Nanobody variants against a HigA antidote protein

An aspartate on a helix stood out among the mostly hydrophobic residues of this site on the target, a bacterial addiction module antidote protein of the HigA family. All structures and binding effects described here were computed, and none was measured.

Target sequence: MPIHPGETLHEDFMAPLGLSANQLAQMLEVPQNRVSEIVRGRRSVSADTALRLERAFGVSAQFWLNLQQQYDLILARRHAKGLKRIKPIAA

Starting nanobody: QVQLVESGGALVQPGGSLRLSCAASGFTSSINSMRWYRQAPGKEREWVAGIFLKYNYKSYEDSVKGRFTISRDDARNTVYLQMNSLKPEDTAVYYCAAGNTGVSTSEKYADYWGQGTQVTVSS

The two are predicted to dock like this:
Amino acid sequence: MPIHPGETLHEDFMAPLGLSANQLAQMLEVPQNRVSEIVRGRRSVSADTALRLERAFGVSAQFWLNLQQQYDLILARRHAKGLKRIKPIAA
Amino acid sequence: QVQLVESGGALVQPGGSLRLSCAASGFTSSINSMRWYRQAPGKEREWVAGIFLKYNYKSYEDSVKGRFTISRDDARNTVYLQMNSLKPEDTAVYYCAAGNTGVSTSEKYADYWGQGTQVTVSS
């Protein structure tokens, strides 16, 4: 099972620092539910959130977006329907 | 308890290369980032390079990009800083530090520090 970026945010940043979702949301200047939903795996890390995380923690926005992209692609492959009907064009 | 020991500091000529080592011992399972800082005489200590260990994510200060490479040897609990194309302005005491978070830049989140190793770049 792929790791949602919210798990990384919680386990590798928030928990060791003793930060709650509400505290981090205040520091990032975002709505309170944005961080909690990301941590629960119910919301994607957007480019806006990635930039705010870069500012707060010094880990690049691209790092966060790469984690999100990897998570999304793995799930999409597992649940994909109709991909077999698409014929390769350059053959 | 985590102990960090730097080694490899030396006198080198401009354009030369040097590899610093930072060996970690003790209760290292909590470490999630390792970093290199440097402090030149009369200046504030500055971040040089860091690694977010869980993801092998490496980052560098702009002035050392392309010249310095951070790497790791998990079997030895050691992080290296390969320094190429050395310049006189790279002269400093180089410190290794480690942290329990994925933050690999700010000193604020560095939990353990080494003693430092002197690098001198002089003709």

Numbering runs sequentially along each chain and follows no antibody scheme. That aspartate, target Asp12, formed a salt bridge with binder Lys54 and hydrogen bonds with binder Asn32 and the Gly102 backbone. The nanobody's CDR2 aromatics gathered around target Phe63, while CDR3 covered target Phe13, Pro16, Leu17 and Phe57. Each variant was made from the best design so far, called the reference.

The first variant changed asparagine 32 to tyrosine in CDR1 and threonine 101 to arginine in CDR3. The asparagine had bonded to target Asp12, and the threonine had rested on target Pro16 and Leu17. Against the reference, the pair likely lost heavily on binding. No reliable pose emerged, so neither larger side chain could be singled out.

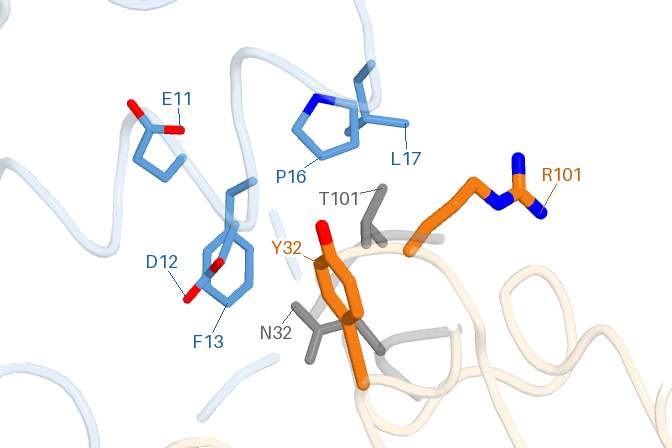
Threonine 101 to arginine and asparagine 32 to tyrosine, with old side chains gray, new ones orange, and target residues including Asp12, Pro16 and Leu17 blue. Throughout, dashed lines are the polar contacts of just the one model drawn; the text counts only contacts that most of the models share.

Serine 104 to methionine replaced a CDR3 residue that had no lasting contact with the target. Predicted binding surpassed that of the reference, and the replacement was kept. The methionine only grazed target Val59, so added hydrophobic reach was a plausible but thinly supported explanation.

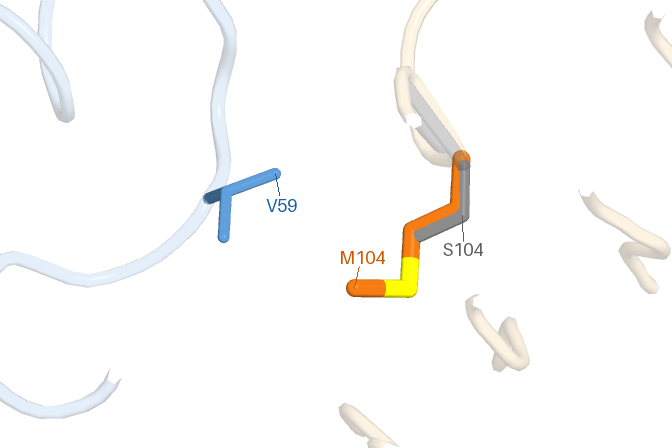
Serine 104 to methionine, beside target Val59.

Tyrosine 57 to asparagine in CDR2 came with tyrosine 109 to tryptophan in CDR3. The first tyrosine had contacted target Val59 and Phe63 and hydrogen-bonded to Ser60; the second had leaned on target Leu17. The variant was expected to keep about the same affinity, and the reference stayed. Asn57 retained only target Phe63 and Trp109 stayed on Leu17, while binder Met104 gained a backbone hydrogen bond to target Phe57 and contact with Gly58. Gains may have offset losses.

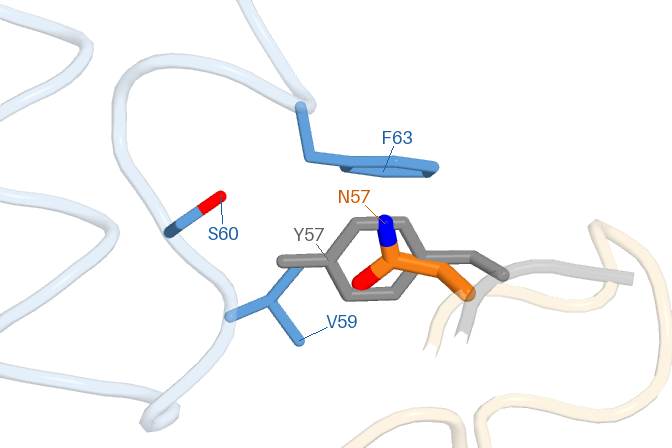
Tyrosine 57 to asparagine, with target Val59, Ser60 and Phe63.

Phenylalanine 52 to asparagine altered a CDR2 ring seated against target Asp12, Phe13 and Phe63. Against the reference, it likely lost on binding by a wide margin. The nanobody could not be placed with confidence; presumably a small polar amide could not stand in for a ring among aromatic neighbors.

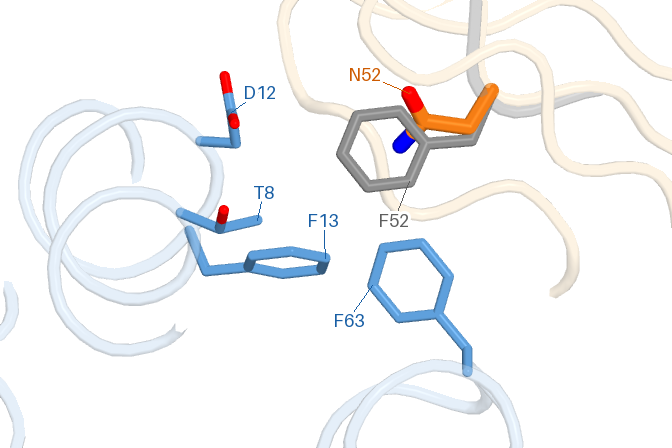
Phenylalanine 52 to asparagine, laid onto the earlier design's pose, near target Asp12, Phe13 and Phe63.

Threonine 101 to isoleucine changed the binder residue lying on target Pro16 and Leu17. Modelled binding trailed that of the reference. Isoleucine touched the same residues, so the contacts did not explain the result, although the position may prefer some polarity.

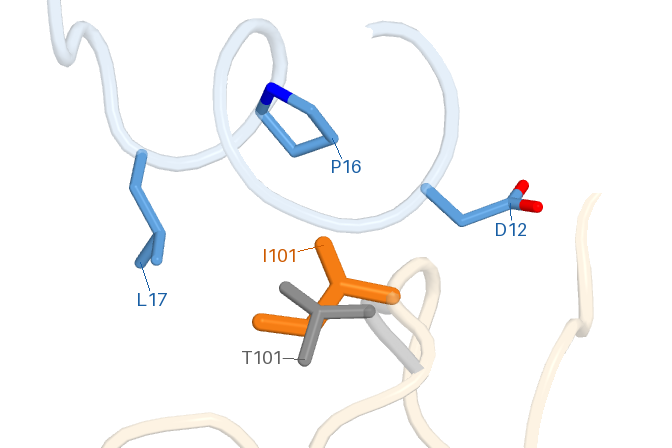
Threonine 101 to isoleucine, with target Asp12, Pro16 and Leu17.

Tyrosine 55 to tryptophan enlarged a CDR2 residue that had hydrogen-bonded to target Thr8 and lain against Thr8, Phe63 and Leu67. The variant was predicted to lose affinity. Tryptophan preserved the packing but not the hydrogen bond, suggesting that the tyrosine hydroxyl mattered.

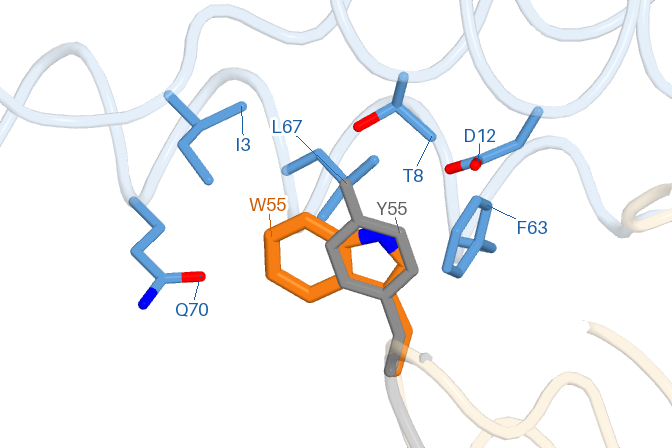
Tyrosine 55 to tryptophan, near target Thr8, Phe63 and Leu67.

Phenylalanine 52 to serine and tyrosine 57 to aspartate together replaced binder rings that met target Phe63. Against the reference, the combination likely lost badly on binding. It yielded no dependable pose. Stripping aromatic surface from this hydrophobic patch was a probable cause, with each replacement's share unknown.

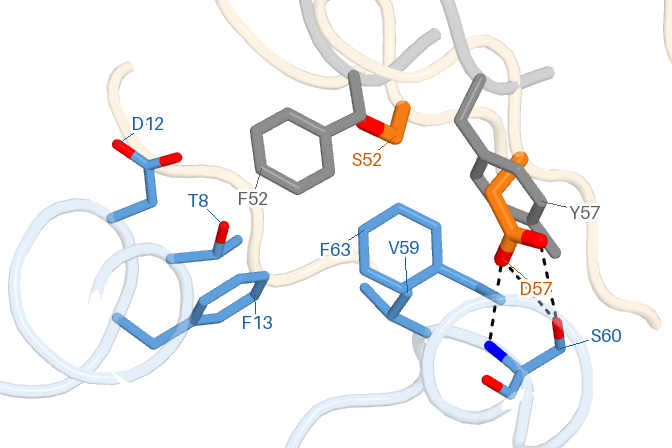
Tyrosine 57 to aspartate and phenylalanine 52 to serine, near target Phe13, Val59 and Phe63.

Tyrosine 109 to glycine removed a binder side chain resting on target Leu17. Computed binding surpassed that of the reference, and Gly109 was carried forward with Met104. Glycine scarcely reached Leu17, but binder Lys108 now lay against it, and Met104 gained a backbone hydrogen bond to target Phe57 and contact with Gly58. Glycine may have let CDR3 settle differently, though the same Met104 contacts had appeared earlier without a net gain.

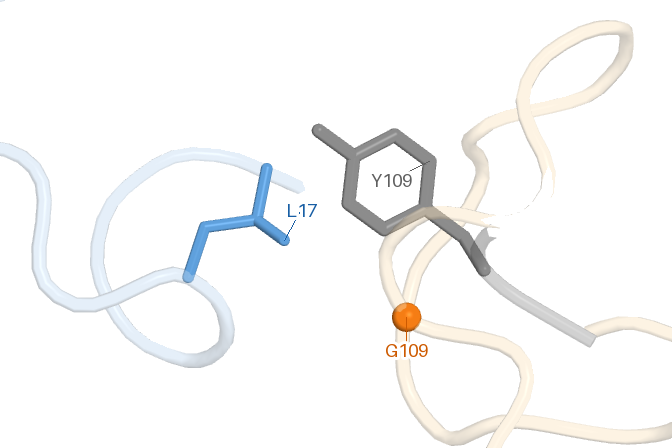
Tyrosine 109 to glycine, beside target Leu17.

Methionine 104 to leucine changed the binder residue now engaging target Phe57 and Gly58. The variant was expected to lose affinity. Leucine kept the backbone bond but met target Val59 instead of Gly58, and binder Lys108 left target Leu17. The unbranched, flexible methionine perhaps followed this target loop more closely.

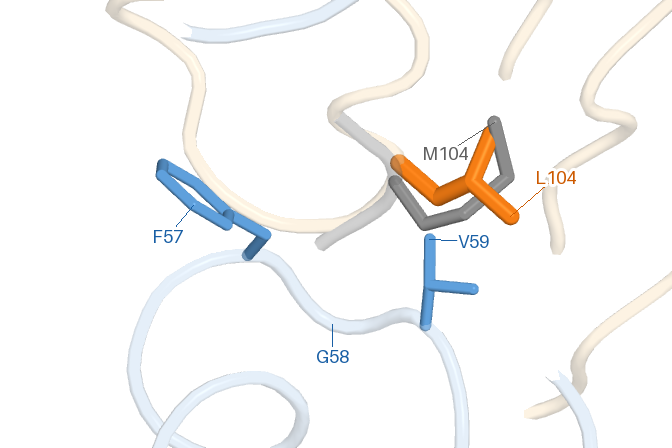
Methionine 104 to leucine, with target Phe57, Gly58 and Val59.

Glycine 102 to aspartate was paired with glycine 109 to serine. The former glycine had bonded backbone to backbone with target Asp12, and the latter had brushed target Leu17. Against the reference, the pair likely lost greatly on binding. No trustworthy pose was found. A new carboxylate beside Asp12 could have been repelled, but that replacement was not tested alone.

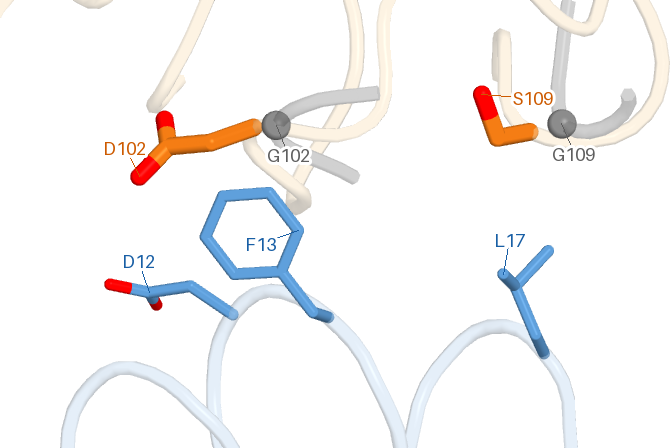
Glycine 102 to aspartate and glycine 109 to serine, with target Asp12, Phe13 and Leu17.

Tyrosine 57 to aspartate, now by itself, replaced the binder residue that touched target Val59 and Phe63 and bonded to the Ser60 backbone. Predicted binding trailed far behind that of the reference. Only the Phe63 contact survived. Because asparagine had been tolerated with equally sparse contacts, albeit in another background, negative charge against a hydrophobic surface seemed the likelier cost.

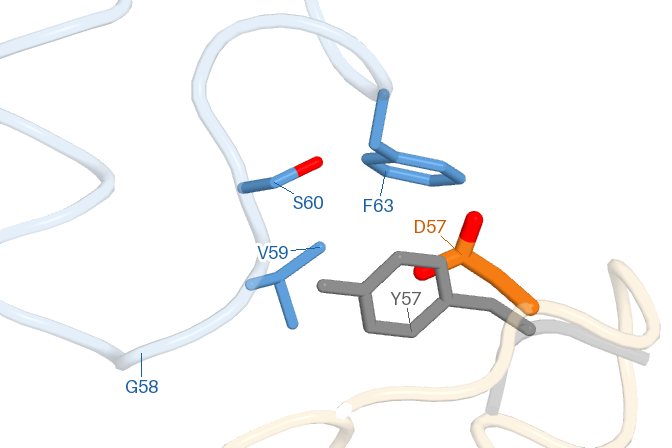
Tyrosine 57 to aspartate, near target Val59, Ser60 and Phe63.

Phenylalanine 52 to isoleucine accompanied threonine 105 to tyrosine in CDR3. The phenylalanine had met target Asp12, Phe13 and Phe63, while the threonine had skimmed target Phe57 and Gly58. The variant was predicted to lose affinity. Ile52 contacted target Val59 instead, Tyr105 took over target Gly58 from Met104, and binder Tyr55 gained packing and a hydrogen bond with Asp12. These additions apparently did not repay the missing ring, though the replacements were not separated.

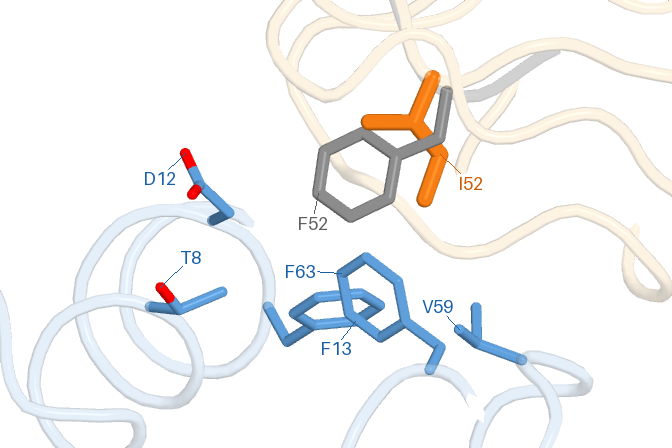
Phenylalanine 52 to isoleucine, near target Phe13, Val59 and Phe63.

Threonine 101 to lysine put a long, charged side chain where the binder had touched target Pro16. Against the reference, it likely lost heavily on binding. Lysine reached both Pro16 and Leu17, and binder Tyr55 bonded to target Asp12, but binder Met104 let go of target Phe57 and Gly58. Accommodating lysine beside nonpolar residues may have displaced CDR3.

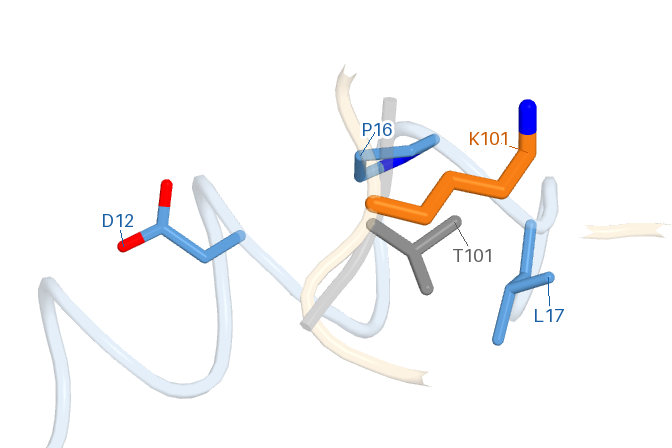
Threonine 101 to lysine, with target Asp12, Pro16 and Leu17.

Tyrosine 57 to leucine came with threonine 101 to aspartate. The tyrosine had engaged target Val59, Ser60 and Phe63, and the threonine target Pro16. Modelled binding fell far short of that of the reference. Leu57 held only target Phe63, Asp101 lay on target Pro16 and Leu17, and Met104 lost target Gly58. Either reduced CDR2 contact or charge on a nonpolar patch could have been responsible.

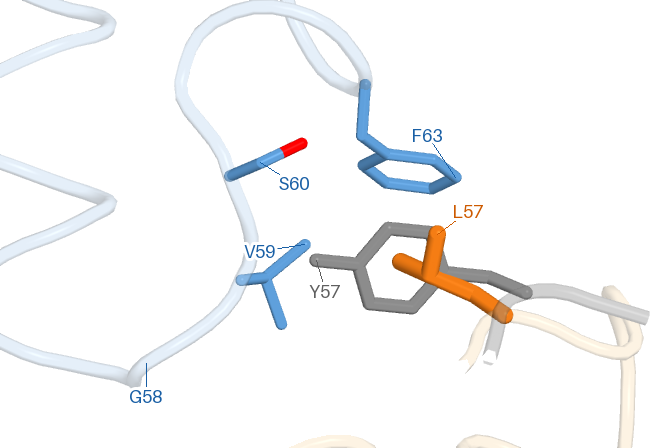
Tyrosine 57 to leucine, near target Val59, Ser60 and Phe63.

Phenylalanine 52 to tryptophan and tyrosine 57 to phenylalanine exchanged binder rings bordering target Phe63. The variant was expected to lose a great deal of affinity. Trp52 added target Thr8 to its contacts, but position 57 lost its bond to target Ser60, and binder Met104 came away from target Phe57 and Gly58. Extra bulk, the missing hydroxyl or both may have disturbed the fit.

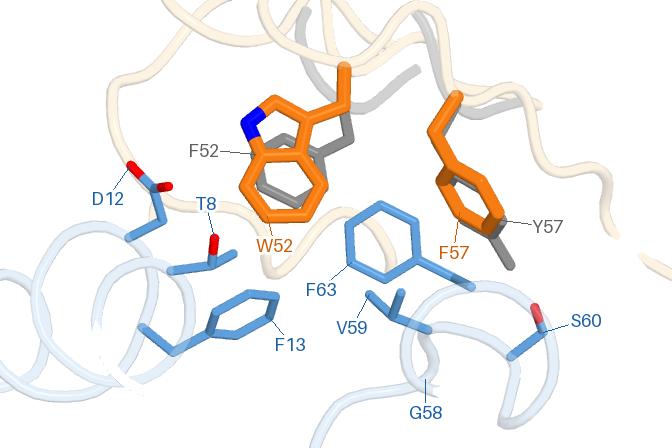
Phenylalanine 52 to tryptophan and tyrosine 57 to phenylalanine, near target Thr8, Phe13, Ser60 and Phe63.

Glycine 102 to tyrosine added a ring where the binder backbone bonded to target Asp12. Against the reference, it likely lost on binding by a large margin. Tyrosine lay against target Asp12 and Phe13, but the backbone bond disappeared, as did the bond from binder Asn32 to Asp12 and the contact of binder Val103 with Phe13. There was probably too little room for a side chain.

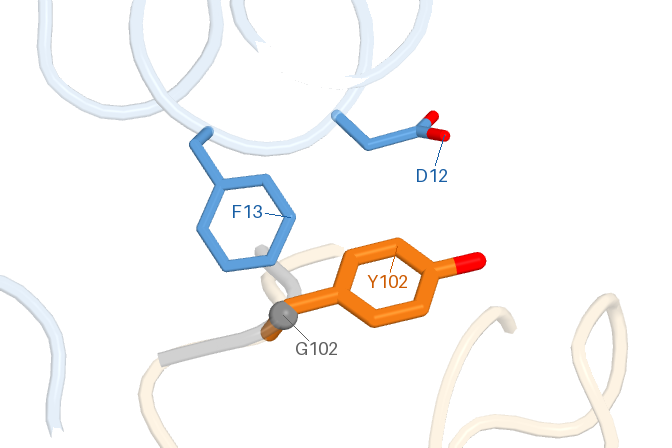
Glycine 102 to tyrosine, with target Asp12 and Phe13.

Asparagine 100 to arginine and threonine 101 to asparagine changed neighbors in CDR3. The old asparagine had lightly touched target Asp12 and Pro16, and the threonine had rested on Pro16. Predicted binding surpassed that of the reference, and both replacements were kept. Arg100 only grazed Pro16, while Asn101 covered target Pro16 and Leu17, and binder Lys108 left Leu17. A compact, neutral, polar residue may suit position 101, but less favorable replacements had made the same contacts, and the arginine could also have contributed.

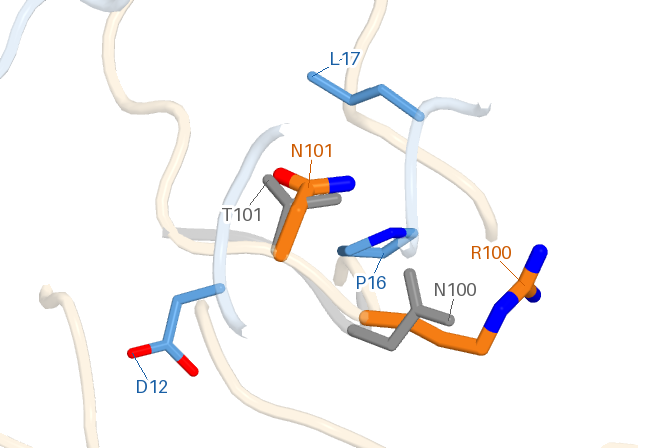
Threonine 101 to asparagine and asparagine 100 to arginine, with target Asp12, Pro16 and Leu17.

Methionine 104 to leucine was repeated in this new reference, where methionine still engaged target Phe57 and Gly58. The variant was predicted to lose affinity. Leucine again kept the backbone bond and traded Gly58 for target Val59, while binder Tyr57 gained a hydrogen bond to target Ser60. The repetition supported a preference for methionine's shape.

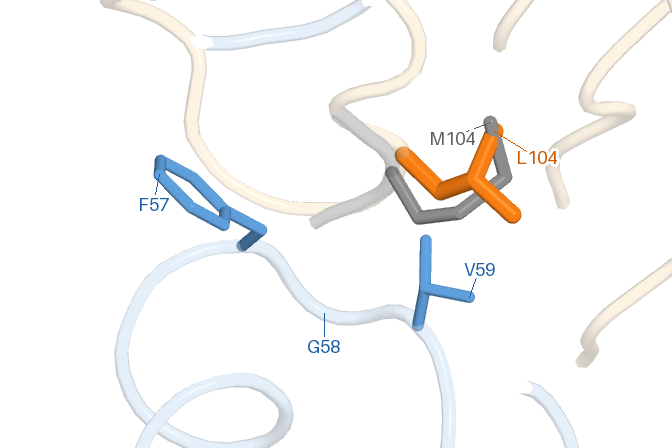
Methionine 104 to leucine, beside target Phe57, Gly58 and Val59.

The best design overall carried Arg100, Asn101, Met104 and Gly109. Its interface was modelled with confidence, and its predicted binding far surpassed that of the starting nanobody.

Final sequence: QVQLVESGGALVQPGGSLRLSCAASGFTSSINSMRWYRQAPGKEREWVAGIFLKYNYKSYEDSVKGRFTISRDDARNTVYLQMNSLKPEDTAVYYCAAGRNGVMTSEKGADYWGQGTQVTVSS

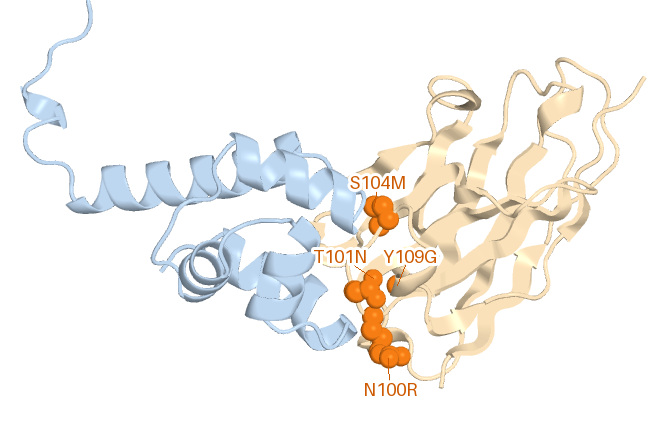
The final complex, with the target pale blue, the binder pale orange, and side chains that differ from the start as orange spheres.

Overall, the predictions favored a binder with Phe52, Tyr55 and Tyr57 around target Phe63, the tyrosines bonding to target Thr8 and Ser60. At target Asp12 they favored Gly102, alongside binder Asn32, never replaced alone, and Lys54, never replaced. Binder Val103, also untested, covered target Phe13 and Phe57. Elsewhere in CDR3 they preferred a small, neutral, polar residue at 101, best as asparagine paired with Arg100, methionine over serine or leucine at 104, and glycine over tyrosine at 109. They argued against charge or isoleucine at 101, aspartate at 57, tryptophan at 55, a side chain at 102, and giving up the phenylalanine at 52.